# Reading the interface of an acyltransferase minibinder

The target is a bacterial acyltransferase. Its binding site lies mainly on strands and loops near the N-terminus, together with a loop from later in the chain.

Target sequence: MNTYPRLFEIKESAILMPNILFRFDVPRENDKCVFIGEDCIINCQFIFESRDGCIKIGNRSFINGGTRLISRTQITIGNDVTIAWGCTIYDHDSHSLNWEARVEDMKQQLADYRSGNNMVLNKNWDTVNSKPITIEDKVWIGFDSVILKGVTIGEGAVVGAKSVVTKDVEPWTVVAGNPARVIKRIDQERK

Starting minibinder, 65 residues: GAIITVERLSRTSILVTIRDGQIVVEIIFNNIRSAEVEPGDEPNVFRIRVISVEGKEKSYDVDIQ

Here is the predicted structure of the unmutated complex.
Amino acid sequence: MNTYPRLFEIKESAILMPNILFRFDVPRENDKCVFIGEDCIINCQFIFESRDGCIKIGNRSFINGGTRLISRTQITIGNDVTIAWGCTIYDHDSHSLNWEARVEDMKQQLADYRSGNNMVLNKNWDTVNSKPITIEDKVWIGFDSVILKGVTIGEGAVVGAKSVVTKDVEPWTVVAGNPARVIKRIDQERK
Amino acid sequence: GAIITVERLSRTSILVTIRDGQIVVEIIFNNIRSAEVEPGDEPNVFRIRVISVEGKEKSYDVDIQ
Repeated sequence: MNTYPRLFEIKESAILMPNILFRFDVPRENDKCVFIGEDCIINCQFIFESRDGCIKIGNRSFINGGTRLISRTQITIGNDVTIAWGCTIYDHDSHSLNWEARVEDMKQQLADYRSGNNMVLNKNWDTVNSKPITIEDKVWIGFDSVILKGVTIGEGAVVGAKSVVTKDVEPWTVVAGNPARVIKRIDQERK
Repeated sequence: GAIITVERLSRTSILVTIRDGQIVVEIIFNNIRSAEVEPGDEPNVFRIRVISVEGKEKSYDVDIQ
């Protein structure tokens, strides 16, 4: 009996909007790469540039259109999360800070392209820093924001529109800017 | 029922589209030579068999409910 791994584990109550896209730049080694919980509304792109990567979304979360989730390691989004239009959540650096490694990347890309293949077919991911992103429950990410590798956004935090988050965000705080900085704390006693 | 289409975008890129009522899911496979879709082992499960540009075969089951 041939058992084939499933690419997705999506709860029946999740709503997949018409602009949803899954993109695999190379055939995967691990197949369960997207998990979507109950009662979500999802309208984003799931992008896997390497053979790895995993994106997990909890329950009752909303992700609006134009948002791209780009994973090489793991992006975890909790329950009751709101992600607005046009965000980029990106768990790796795509390239090395070492310029010589980038030169080698370009040589490999040229070789792949000239052989009639896609440019990332033989990309060397060993020189690329990757680190999981965690977005905890009840977070709101404002439109056009960027969340970079290794960031944890704590429960109930708010990321202001057009922010670039490069470091962890404490729970129940509002951050904004590039780089994002704390601009106030959310008073949970005031509803 | 679900309607599945396979469209070649380029020599190494293929789009698989799954339509089931208002649900439309697009899956883009890059760096593959070909893709074929067949029924999976359960209702609402589809098997996508890809052949990489290197000639290696991989199969994935997709369940979009």

All structures and binding effects here are computed, and none has been measured. Each trial makes one or two swaps in the template, the best design so far. At the outset, the binder's third strand pairs with the target backbone at Phe22 and Phe24, and its sixth strand runs along target Pro5 to Phe8.

## The paired strands and adjoining loop

Only variants predicted to bind better are kept. Does Val24→Tyr with Ile27→Thr qualify? It doesn't; predicted binding drops sharply, with no reliable pose. On the third strand, binder Val24 only grazes the target, while Ile27 nestles against target Phe8, Phe22 and Phe24. Polar threonine may suit that aromatic patch poorly, though the bulky tyrosine could also be responsible.

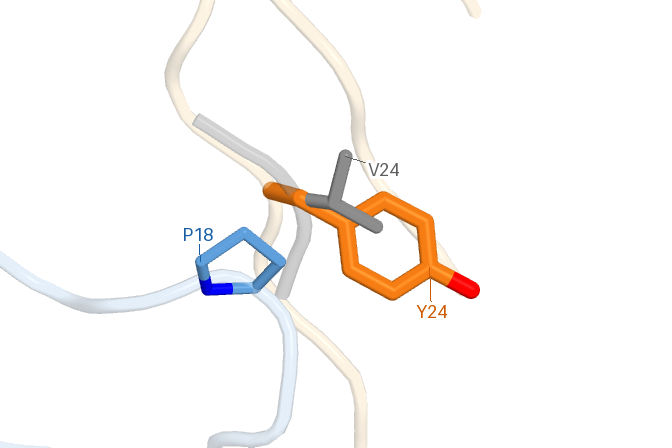
Val24→Tyr near target Pro18, overlaid on the template's pose, with the old side chain gray, the new one orange and target residues blue. Dashes in these pictures mark polar contacts in a single prediction; only those that persist from model to model count as bonds in the text.

Is predicted binding diminished in the Tyr60→Met variant? Yes, greatly. On the binder's sixth strand, tyrosine rests against target Leu7 and hydrogen-bonds to the backbone of target Arg28. Methionine keeps the Leu7 contact but has no hydroxyl, so the lost bond probably matters.

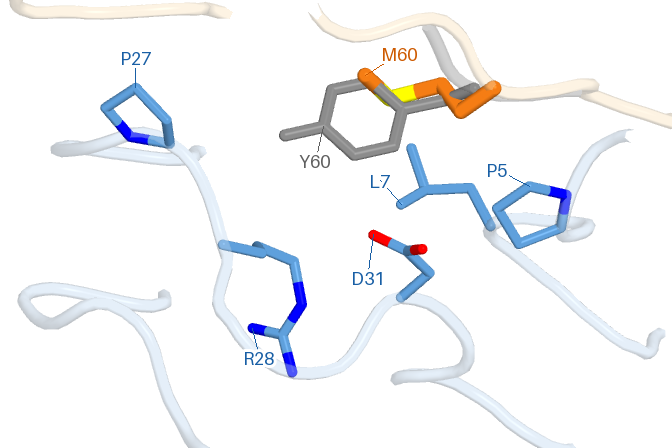
Tyr60→Met with target Pro5, Leu7, Pro27 and Arg28.

If we make Glu26→Asp and Asn30→Trp, do we lose predicted affinity? Yes, it falls steeply, and no trustworthy pose emerges. Both third-strand residues pair with the target backbone, and binder Asn30 also hydrogen-bonds to target Asp25. Tryptophan may crowd that spot, but this trial cannot separate the swaps.

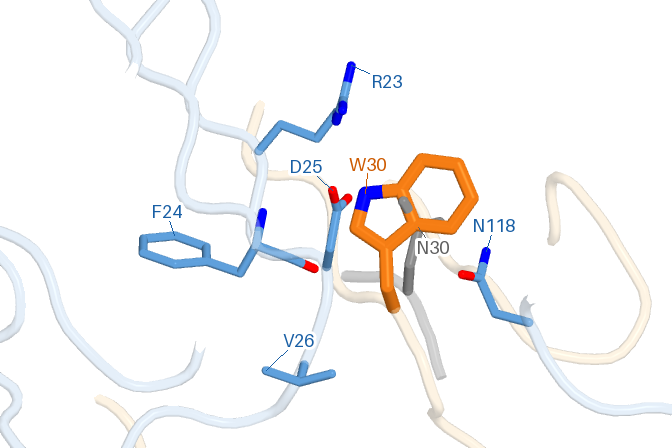
Asn30→Trp overlaid on the template's pose, near target Phe24, Asp25 and Asn118.

How does predicted affinity change with Asn31→Met? It falls. From the loop after the third strand, binder Asn31 hydrogen-bonds to the backbones of target Asp25 and Asn118. Methionine touches target Val26 and Asn118 but makes neither bond, suggesting that nonpolar contact is a poor substitute here.

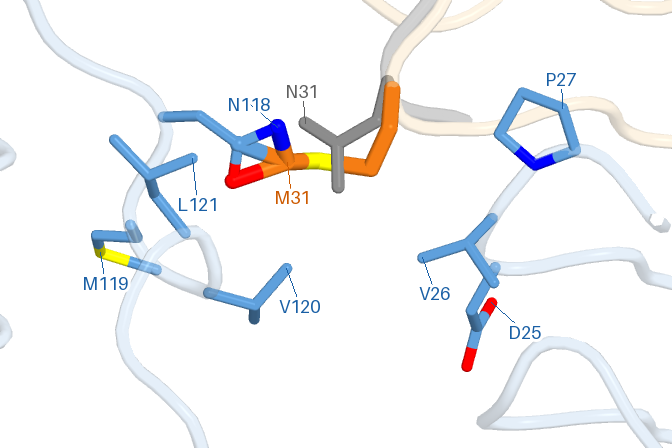
Asn31→Met among target Asp25, Val26, Asn118 and Leu121.

## The aromatic patch and surrounding charges

Does Gln22→Ala with Glu42→Arg weaken predicted binding? No, it looks unaffected. Either residue at binder loop position 22 merely brushes target Pro18. Binder Glu42, in another loop, trades a salt bridge with target Arg6 for a nearby like charge. That bridge therefore seems dispensable, perhaps because these flexible side chains can turn toward water.

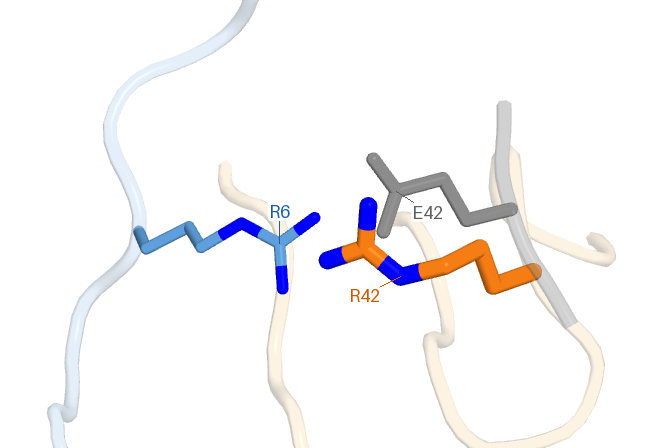
Glu42→Arg beside target Arg6.

Is any binding penalty predicted from Ile27→Phe with Ile28→Leu? Yes, a heavy one, and the binder cannot be placed with confidence. Binder Ile27 meets the target's phenylalanines, while Ile28 lies against target Leu21 and Arg23 and pairs with the backbone. Both replacements are hydrophobic, so shape or the loss of strand-favoring beta-branching may be the problem. Neither swap can be singled out.

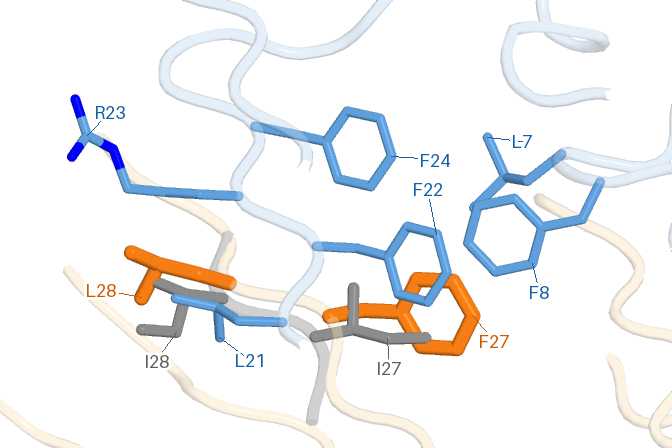
Ile27→Phe and Ile28→Leu overlaid on the template's pose, near target Phe8, Leu21, Phe22 and Phe24.

Does Val25→Met qualify as a predicted improvement? It doesn't; modelled binding is flat. On the binder's third strand, valine contacts target Ile20 and Phe22, whereas methionine contacts Phe8 and Phe22. Binder Thr12 also gains a hydrogen bond to the backbone of target Gly116. One nonpolar contact apparently replaces another without net benefit.

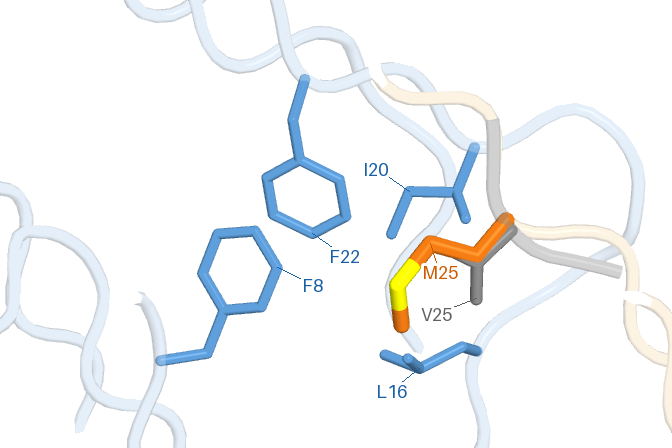
Val25→Met with target Phe8, Leu16, Ile20 and Phe22.

Is predicted binding diminished by Lys58→Glu? Yes, severely. On the binder's sixth strand, lysine sits loosely by target Arg28 and Glu29, while glutamate just reaches target Asn2. The binder shifts, gaining a few peripheral contacts but pulling Ile27 off target Phe8 and Phe22, and Ile28 off target Leu21. Repulsion from Glu29 may drive the move.

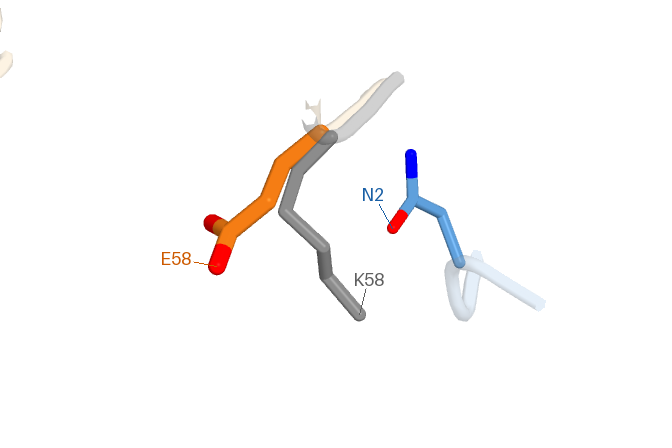
Lys58→Glu near target Asn2, with the old binder overlaid on the new pose.

## The rim of the site

If we make Ile23→Arg, do we lose predicted affinity? No, we gain it. Binder Ile23, early in the third strand, has no lasting target contact. Arginine hydrogen-bonds to the backbones of target Lys11, Glu12 and Ala14 and leans on Leu16, while binder Tyr60 gains contact with target Pro5. Arginine's reach and multiple hydrogen-bond donors likely suit the loop's carbonyls. This variant becomes the template.

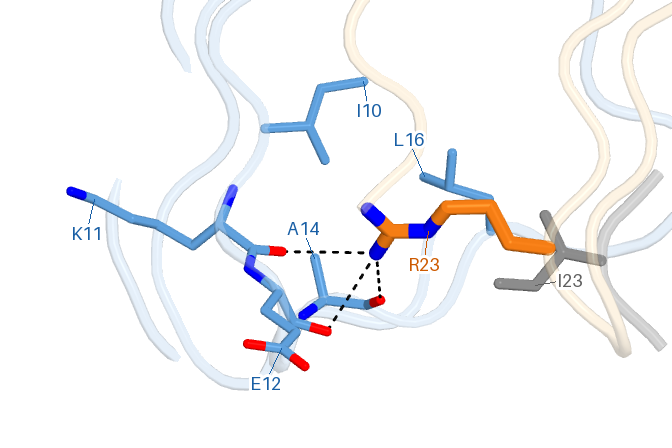
Ile23→Arg with target Lys11, Glu12, Ala14 and Leu16.

What happens to predicted affinity with Gln65→Pro? It holds steady. At the binder's C-terminus, glutamine skims target Glu12, whereas proline settles against Ile10 and Glu12. The third strand gains contacts with target Ile20, but binder Arg23 loses those with target Ala14 and Leu16. The changes may cancel, and glutamine stays.

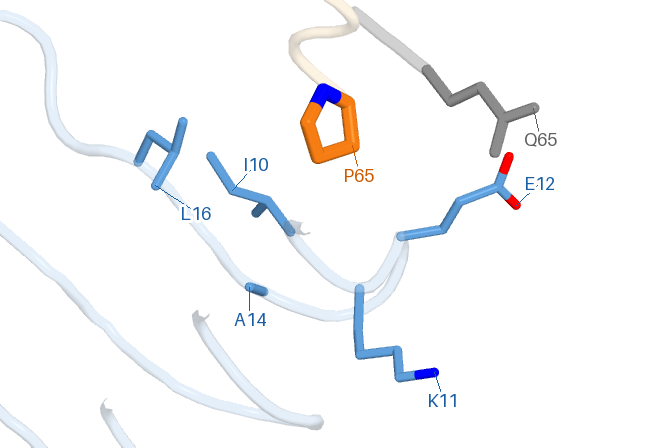
Gln65→Pro beside target Ile10, Lys11 and Glu12.

Does Ser59→Asn weaken modelled binding? No, it looks much the same. Both small polar residues lie against target Tyr4 from the binder's sixth strand. Binder Tyr60 loses its contact with target Pro5, apparently at little cost. The template is unchanged.

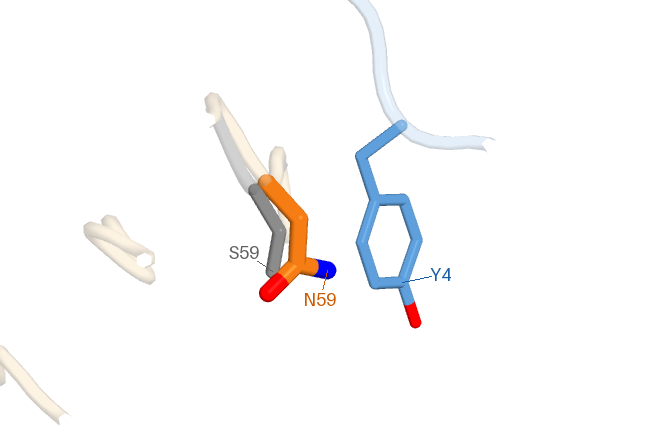
Ser59→Asn beside target Tyr4.

## The target loop from Asp25 to Glu29

Does Asn31→Asp carry a predicted binding penalty? Yes, a large one. The binder's aspartate keeps the hydrogen bond to target Asn118 and the contact with Leu121, but loses the bond to the backbone of target Asp25. Like methionine, it lacks a side-chain hydrogen-bond donor, and its charge may also repel Asp25.

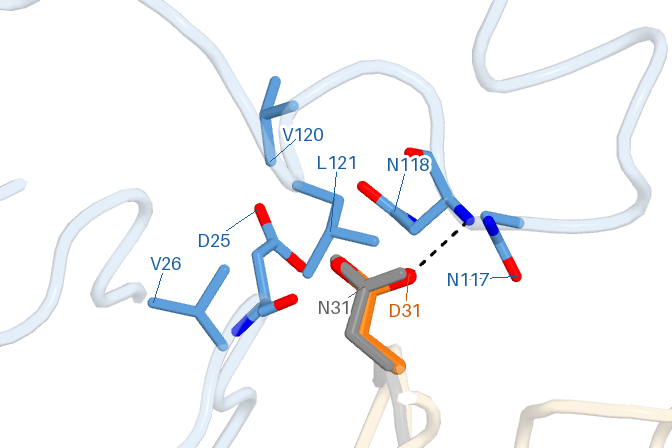
Asn31→Asp among target Asp25, Val26, Asn118 and Leu121.

Does Asn31→Ser with Lys58→Phe qualify as a predicted improvement? It qualifies; computed binding goes up. Binder Ser31 preserves the bond to target Asp25 and touches Val26, giving up Asn118 and Leu121. Binder Lys58, which in this template forms a salt bridge with target Glu29, gives way to a ring lying against target Pro27 and Arg28. Retaining a donor and adding nonpolar contact could both contribute, but neither swap is tested alone. Both enter the template.

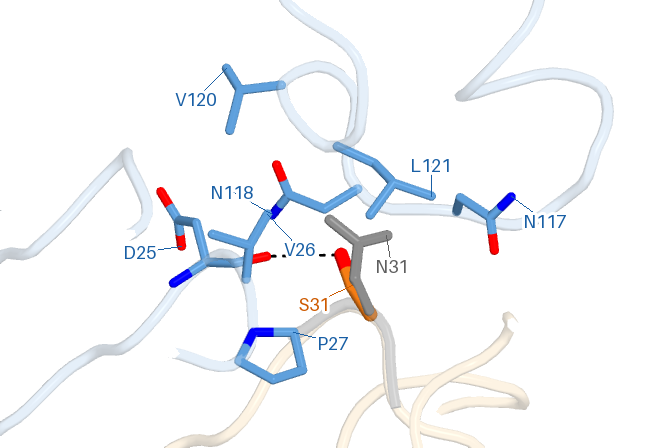
Asn31→Ser with target Asp25, Val26, Asn118 and Leu121.

## The start of the binder's third strand

Is predicted binding diminished in the Gln22→Arg variant? No, it is about the same. Neither residue at this binder loop position makes persistent contact with the target, which probably explains the indifference. Glutamine remains.

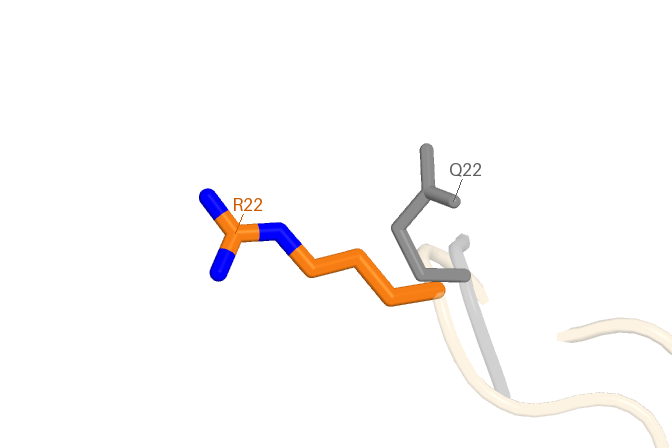
Gln22→Arg, with no target residue close enough to be drawn.

If we make Glu26→Asp alone, do we lose predicted affinity? No, it is kept, without a gain that would change the template. Either binder residue pairs with target Phe22 through its backbone, which the shorter side chain leaves intact. This points toward Asn30→Trp as the cause of the earlier paired loss, although the template has changed since.

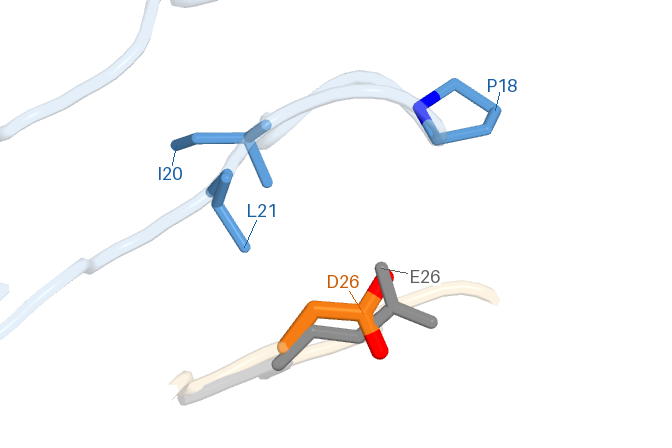
Glu26→Asp near target Pro18, Ile20 and Leu21.

How does predicted affinity respond to Val25→Ile? It rises, and the swap joins the template. Here both binder residues contact target Phe8 and Phe22, so the contacts alone don't explain the gain. Isoleucine may fill the space more snugly than valine while retaining the beta-branching that methionine lacks.

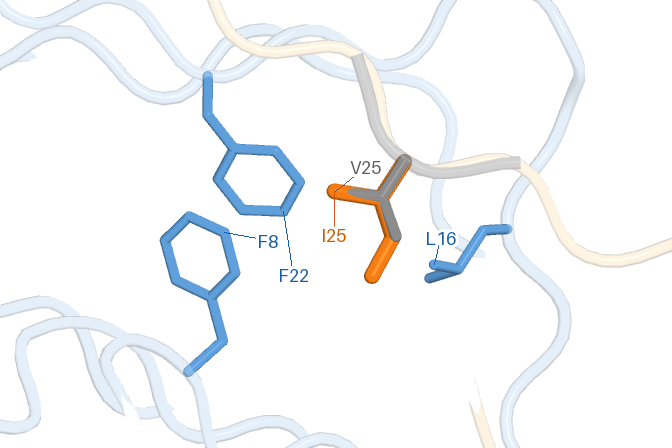
Val25→Ile with target Phe8, Leu16 and Phe22.

## What this target wants

The best design carries Ile23→Arg, Val25→Ile, Asn31→Ser and Lys58→Phe. It is predicted to bind far better than the starting design, with a confidently modelled interface.

Final sequence: GAIITVERLSRTSILVTIRDGQRVIEIIFNSIRSAEVEPGDEPNVFRIRVISVEGKEFSYDVDIQ

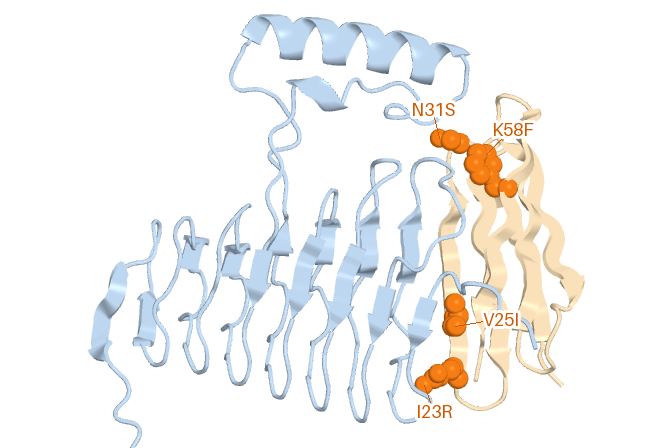
The final complex, with the target pale blue, the binder pale orange and side chains that differ from the start as orange spheres.

The predictions favor a binder strand paired with target Phe22 and Phe24. Beta-branched hydrophobic residues suit this strand: Ile25 and Ile27 facing the target's phenylalanines, and Ile28 against target Leu21 and Arg23.

Around that core, they favor side chains that hydrogen-bond to the target backbone: binder Arg23 to the Lys11–Ala14 loop, a small neutral donor at binder position 31 to Asp25, and binder Tyr60 to Arg28. Binder Phe58, in company with Ser31, suits the surface of target Pro27 and Arg28. Binder positions 22, 26, 42, 59 and 65 tolerate the alternatives tried.

The predictions disfavor an acid at binder position 31 or 58, methionine at 31 or 60, and probably a bulky residue at 30. They also warn against replacing the isoleucines at 27 and 28, although that evidence comes only from paired swaps.